# Nanobody variants against Q9YBD5

The target is the protein with UniProt accession Q9YBD5.

Target sequence: MEGEGLLVRKIRSGVVIDHIPPGRAFTMLKALGLLPPRGYRWRIAVVINAESSKLGRKDILKIEGYKPRQRDLEVLGIIAPGATFNVIEDYKVVEKVKLKLPEESQGVLRCPNPTCITRKEREKAVSKMVLVSQDPPAYRCVYCGTTVMGDEIHDLISP

Starting nanobody, numbered sequentially along the chain: EVQLVESGGGVVQPGGSLRLSCAASIWMFSEYSMSWVRQAPGKGPEWVSSIYANSGRTMYADSVKGRFTISRDNSKNTLYLQMNSLRPEDTALYYCAKDWHSWVKHDWSSQGTLVTVSS

The predicted pose of the binder on its target:
């Protein structure tokens, strides 16, 4: 198949995230701090609801010139475990990572419990959430034991 | 550049109701969790209610549970707060904010709407 019938030109360098479950591309952009206006400094292509032999339907993100941080892989793994993260240099994939739910999250996922010590500004405690289920995804706070699952997990990602 | 414009405040008697609105001038409004915060004269800001972007879960401060209802209309970029059974202690400047963990200093600007509950 000729280049998967490209909806968007290949990028010279940056990041391509493929096999994103449909509907999560903009959640990813928000979590990376790339929604407008800040996203305007980046050349970004978003493909919504494309055909996928693996998933049936998918979203795709292409971000030119973006150099990912380790925190970015953790955040994206929380949003779209199973998606493919590709680092591109000179129009070639130089690194390919399958995104996965992190076993623990420190400072990235916030606890949803309003009385948790990590929500009290004076205590300065950093949140720590541990993975307790892969399917459905679920995390538990190590301080108060509160469990969060499903779409609520995405609401808890720190800016 | 992002502006939040609150409206719907006013003077109301105890036991009355008001509905506050917050118009957000941002595309992708649906991606942001939103909160109502209030500040009574001479006091610090107090979190009132939040609604999550992805799950739609709502949360309320104990002082307003059962009396206030937060909602949103993503097609109109608008956040709402229905306030019933109002009490004098609900008197405050009410403003909306992005992110349910943020209190005061947001990248988004808002001026608030004044609610006065008195006879």
């Amino acid at each position: 198949m000729e280049g998967e019938g490209l909806l968007v030109r290949k990028i010279r360098s940056g990041v391509v995230i493929d096999h994103i479950p449909p509907g999560r591309a903009f959640t990813m952009l928000k979590a990376l701090g790339l929604l407008p206006p800040r996203g305007y400094r980046w050349r970004i292509a978003v493909v919504i609801n494309a055909e996928s032999s693996k998933l049936g339907r998918k979203d795709i993100l292409k971000i030119e010139g973006y150099k990912p941080r380790q925190r970015d892989l953790e955040v994206l793994g929380i949003i779209a475990p199973g998606a493919t993260f590709n680092v591109i240099e000179d129009y070639k994939v130089v690194e390919k990572v399958k995104l996965k739910l992190p076993e623990e999250s420190q400072g990235v996922l916030r606890c949803p419990n309003p009385t948790c010590i990590t929500r009290k500004e004076r205590e300065k405690a950093v949140s720590k959430m541990v993975l307790v289920s892969q399917d459905p995804p679920a995390y538990r706070c190590v301080y108060c034991g509160t469990t969060v699952m499903g779409d609520e997990i995405h609401d808890l990602i720190s800016p | 550049e992002v502006q939040l414009v609150e409206s719907g405040g006013g003077v109301v008697q105890p036991g009355g109701s008001l509905r506050l609105s917050c118009a957000a001038s941002i595309w992708m409004f649906s991606e942001y969790s939103m909160s109502w915060v209030r500040q009574a004269p001479g006091k610090g800001p107090e979190w009132v209610s939040s609604i999550y972007a992805n799950s739609g879960r709502t949360m309320y401060a104990d002082s307003v549970k059962g009396r206030f209802t937060i909602s949103r209309d993503n097609s109109k970029n608008t956040l709402y707060l229905q306030m019933n059974s109002l009490r004098p202690e609900d008197t405050a400047l009410y403003y909306c904010a992005k992110d349910w963990h943020s209190w005061v200093k947001h990248d988004w600007s808002s001026q608030g709407t004044l609610v006065t509950v008195s006879s």

All the structures and binding effects that follow come from computation, and none has been measured.

## The binder's CDR loops

We begin with E31W/Y32E/W100R, which is predicted to impair binding relative to the starting design. In CDR1, an acid becomes an aromatic residue and its aromatic neighbour becomes an acid, while CDR3 trades a large ring for a positive charge. Neither design can be placed reliably on the target, so contacts offer no explanation. The start remains our template, meaning the best design so far, on which the next step is built.

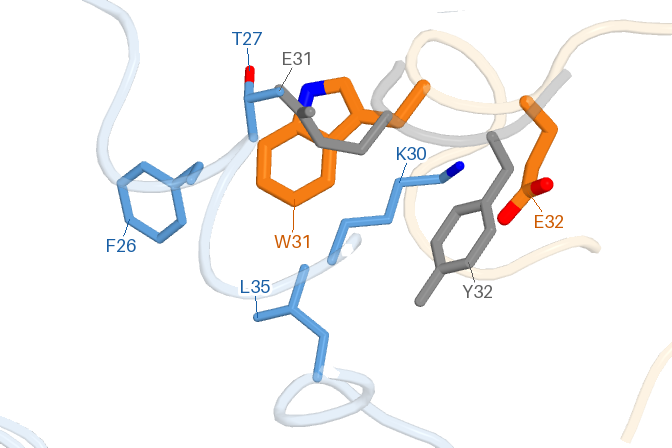
E31W/Y32E near target F26, T27, K30 and L35, with old side chains in gray, new ones in orange and target residues in blue. Here and below, any dashes link polar atoms that lie close in one sampled model; the description keeps to bonds found in a majority of the models.

The next step, S55N/D99K/W100N, is also disfavored by the calculation. It enlarges a polar side chain in CDR2, reverses a charge in CDR3 and again removes the ring at binder position 100. With no dependable pose, we cannot say which change matters.

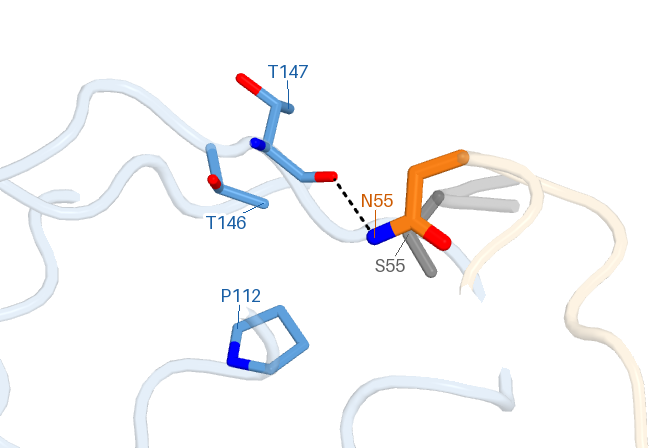
S55N with target P112, T146 and T147, the old binder superimposed on the new pose.

With S33Y/S55K/H101G, predicted binding is reduced. Two small serines give way to much larger side chains, and a histidine becomes a flexible glycine. The placement is still uncertain, and we keep the starting template.

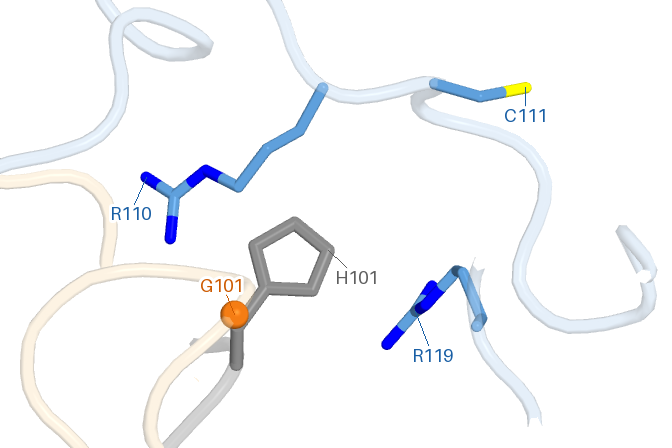
H101G beside target R110, C111 and R119.

Now take M28W/W100F/V104E. The modelled interface improves, and we have a pose firm enough to read. Binder W28 lies against a hydrophobic patch formed by target F26, L35 and P36, and hydrogen-bonds to the backbone of that proline. Binder F100 rests on target L156, while its backbone hydrogen-bonds to target R119. Binder E104 has no consistent partner on the target at this stage.

Covering nonpolar surface with aromatic rings is a plausible source of the gain, but the mutations arrive together and none can claim it alone. All three enter the template.

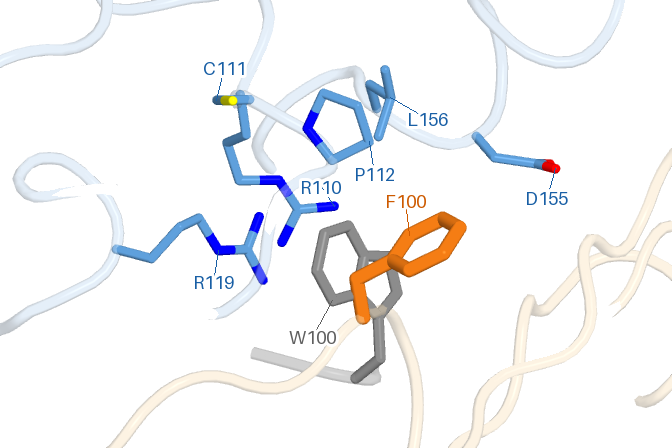
W100F among target R110, C111, P112, R119, D155 and L156.

## Around target D155 and R110

A53N, on its own, is predicted to impair binding severely. In the template, the backbone of binder A53 hydrogen-bonds to D155, which sits on a target helix. With asparagine there, the nanobody no longer has a well-defined position. A backbone this close to the target may leave little room for a larger side chain, so alanine stays.

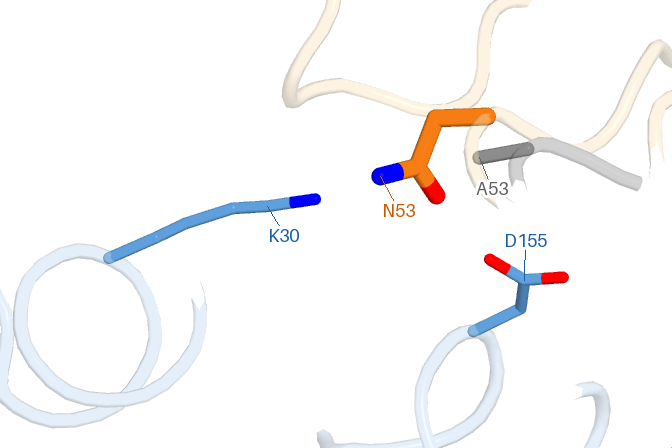
A53N with target K30 and D155.

Under D99I/E104V, the modelled interface deteriorates sharply. Binder D99 forms a salt bridge with target R110 in the template, whereas binder E104 has no persistent contact. Replacing both acids with hydrophobic residues leaves no reliable pose. The lost salt bridge is the obvious suspect, although this step cannot separate it from the loss of charge at 104. We keep both acids.

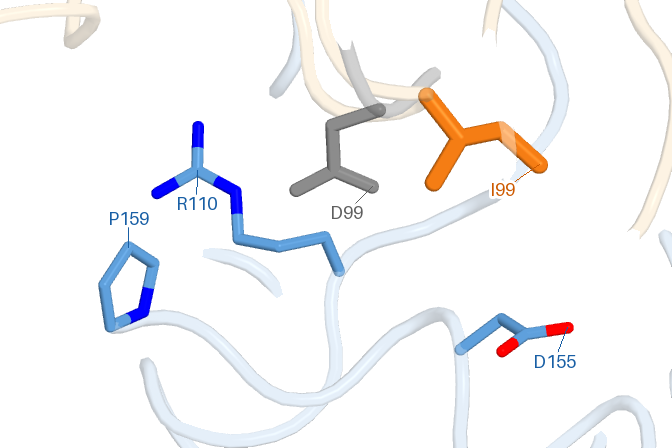
D99I with target R110, D155 and P159.

We return to position 53 with A53S, and predicted binding is improved. Serine keeps the backbone hydrogen bond to target D155 and adds one from its hydroxyl to the same residue. There is a trade, because binder S33 and N54 both lose their hydrogen bonds to that aspartate. A small, well-placed donor at 53 seems to be worth more than the arrangement it displaces. S53 joins the template.

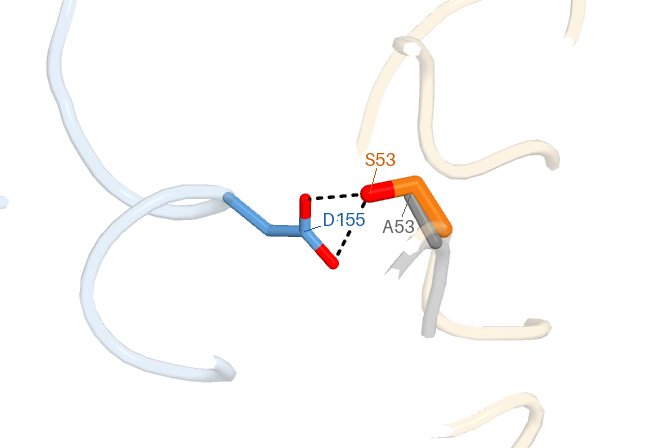
A53S next to target D155.

## Binder position 33 and CDR2

S33G/S53N is strongly disfavored by the calculation. In the template, binder S33 sits against target D155, and binder S53 holds that aspartate through both backbone and side chain. The variant cannot be positioned with confidence. This agrees with the earlier asparagine at 53, so it tells us little about glycine at 33.

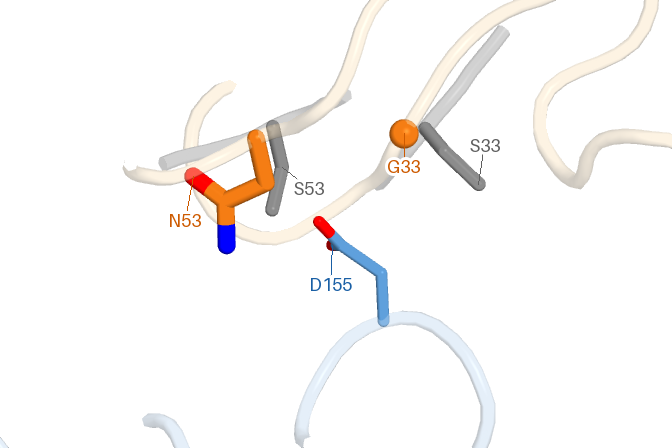
S33G/S53N around target D155.

Next comes S33Y/R57Y, and predicted binding is greatly reduced. Binder R57 lies along target E152 and forms a salt bridge with it, which a neutral tyrosine cannot do. The other tyrosine puts a bulky ring where serine meets target D155. Either lost charge pairing or crowding could explain why the pose becomes unreliable, and the template stands.

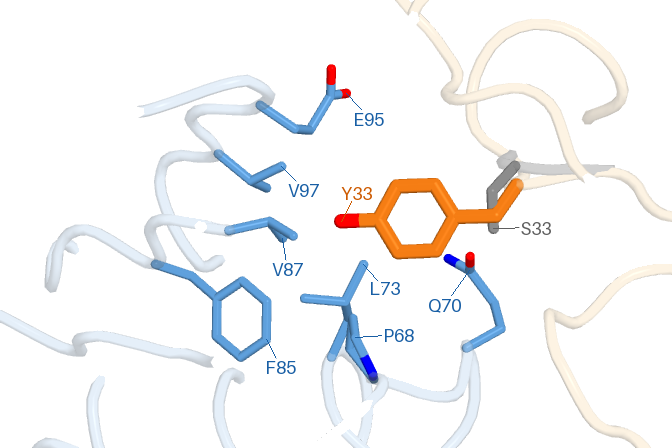
S33Y with target P68, Q70, L73, F85, V87, E95 and V97, the old binder superimposed on the new pose.

R57H changes that arginine alone, and the modelled interface deteriorates badly, leaving no trustworthy placement. Histidine is shorter than arginine and mostly uncharged at neutral pH, so it is a poor substitute opposite target E152. Because this mutation is isolated, we have better grounds to infer that binder position 57 needs reach and positive charge. That reading fits the tyrosine variant too.

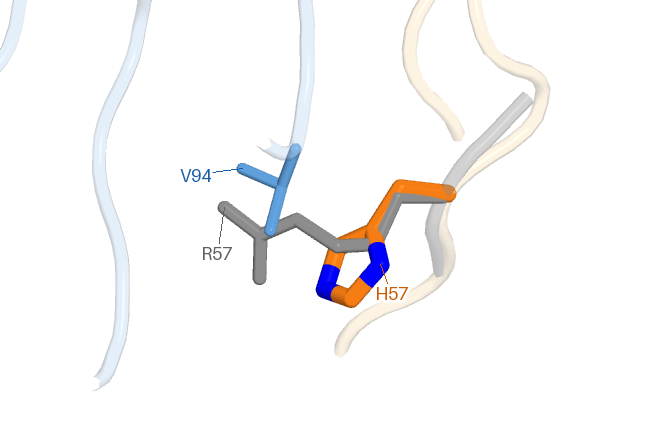
R57H with target V94, the old binder overlaid on the new pose.

What about S53G? It is predicted to impair binding by a wide margin, and the pose again becomes uncertain. Glycine removes the hydroxyl that bonds to target D155, but that cannot be the whole story, since alanine also lacks it and supports a clear pose. Glycine may make the loop too flexible to present its backbone to the aspartate. Taken together, the variants suggest that position 53 needs a side chain, and a small one.

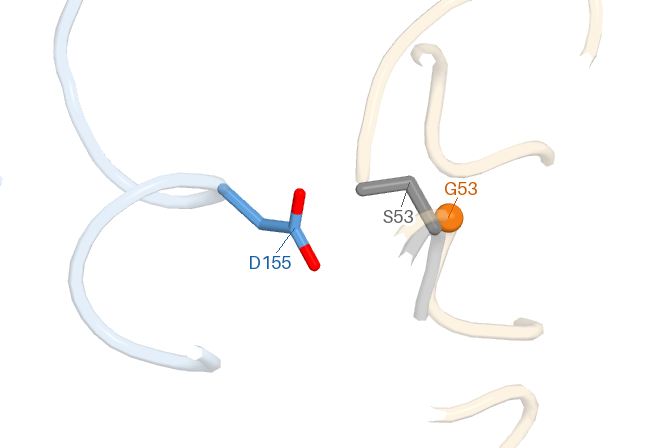
S53G beside target D155.

The calculation also heavily disfavors S33H/S53N. Both binder serines that touch target D155 become larger, and no convincing pose remains. Crowding is a reasonable guess, but asparagine at 53 is already damaging by itself, so we cannot judge the histidine separately. Our template is still the one that A53S gave us.

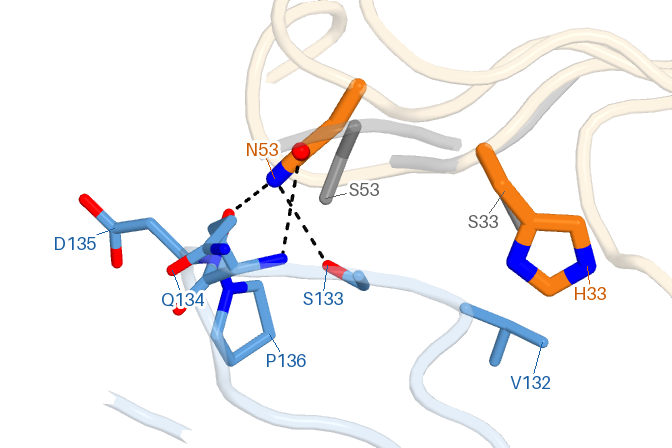
S33H/S53N with target V132, S133, Q134, D135 and P136, the old binder overlaid on the new pose.

## Binder position 33 and CDR3

With S33A/H101Y, predicted binding is greatly improved. Binder A33 stays against target D155, much as serine does. The larger change in contacts is at 101, where histidine only grazes target R119. Tyrosine nestles against target R110, R119, L156 and P159, and hydrogen-bonds to the backbone of R110. Elsewhere, binder E31 gains contact with target T27, while binder W27 loses touch with target P37.

Tyrosine suits such a site, since its ring can lie against leucine, proline and the long arginine side chains while its hydroxyl finds a polar partner. The contacts point to Y101 as the main contributor, though no variant separates it from A33. We carry both forward.

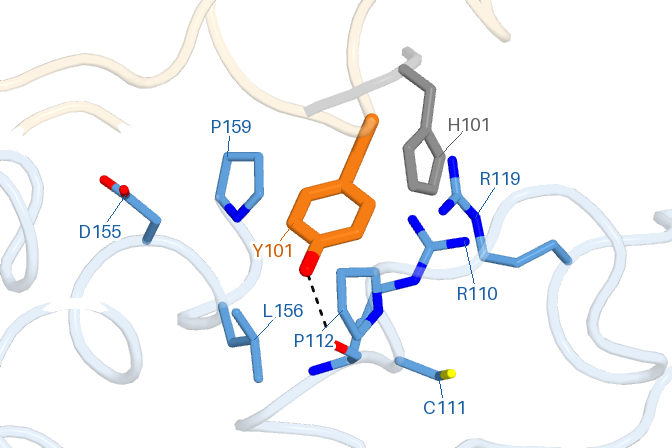
H101Y among target R110, C111, P112, R119, D155, L156 and P159, the old binder superimposed on the new pose.

## CDR1 and the patch at target F26

W28I is slightly favored by the calculation. Binder W28 spans target F26, L35 and P36, whereas isoleucine touches only F26. Meanwhile, the neighbouring binder residue W27 gains contact with target P36. The smaller side chain may let that tryptophan settle onto the patch, but the difference is small and the explanation tentative. I28 enters the template.

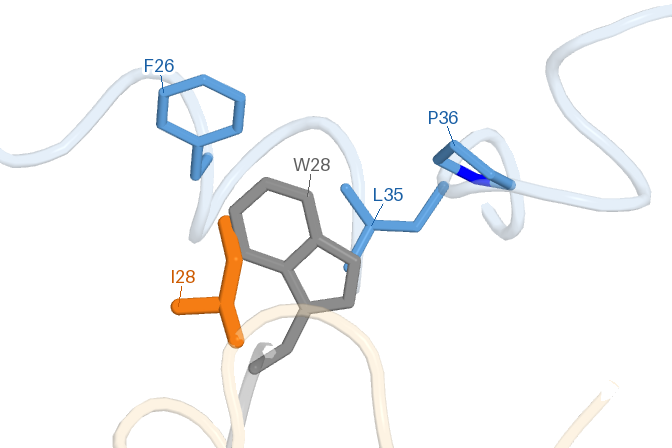
W28I against target F26, L35 and P36.

## The interface as a whole

The best design of the series carries M28I/S33A/A53S/W100F/H101Y/V104E. Its predicted binding is far better than that of the start, and its interface is modelled with confidence.

Final sequence: EVQLVESGGGVVQPGGSLRLSCAASIWIFSEYAMSWVRQAPGKGPEWVSSIYSNSGRTMYADSVKGRFTISRDNSKNTLYLQMNSLRPEDTALYYCAKDFYSWEKHDWSSQGTLVTVSS

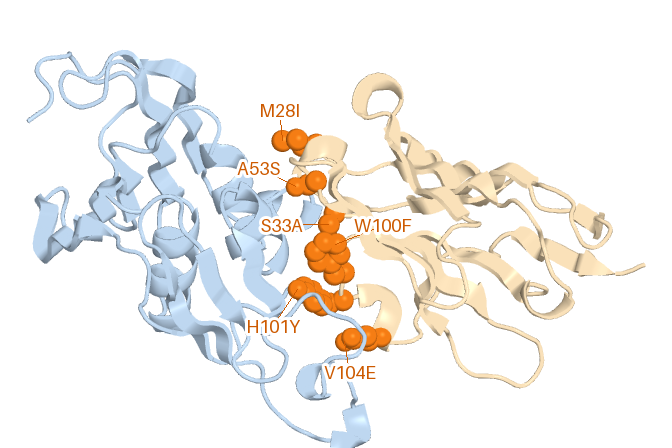
The whole final complex, with the target in pale blue, the binder in pale orange and side chains that differ from the start as orange spheres.

So what does this target want from a binder? Along its acidic helix, the predictions favor small residues close in and a long positive side chain nearby. Binder S53 hydrogen-bonds to target D155, with binder A33 and Y52 resting against the same aspartate. Target E152 takes a salt bridge from binder R57 and a hydrogen bond from binder S55, while binder N54 touches target D151.

Around target R110, R119 and L156, the predictions favor aromatic residues flanked by acids. Binder F100 and Y101 supply the rings, and D99 is retained. Binder E104, which has no stable partner when it first appears, forms salt bridges with both target arginines in the final model.

At target F26, L35 and P36, the favored cover is hydrophobic: binder W27, with isoleucine marginally ahead of tryptophan at 28. Beside this patch, binder E31 hydrogen-bonds to target T27, and binder Y32 leans on target K30.

The clearest things to avoid, according to the predictions, are asparagine or glycine at binder position 53 and histidine in place of R57. Bulky residues at 33, loss of the acid at 99 and loss of the ring at 100 also appear only in disfavored variants, but always alongside other mutations, so those warnings are less certain.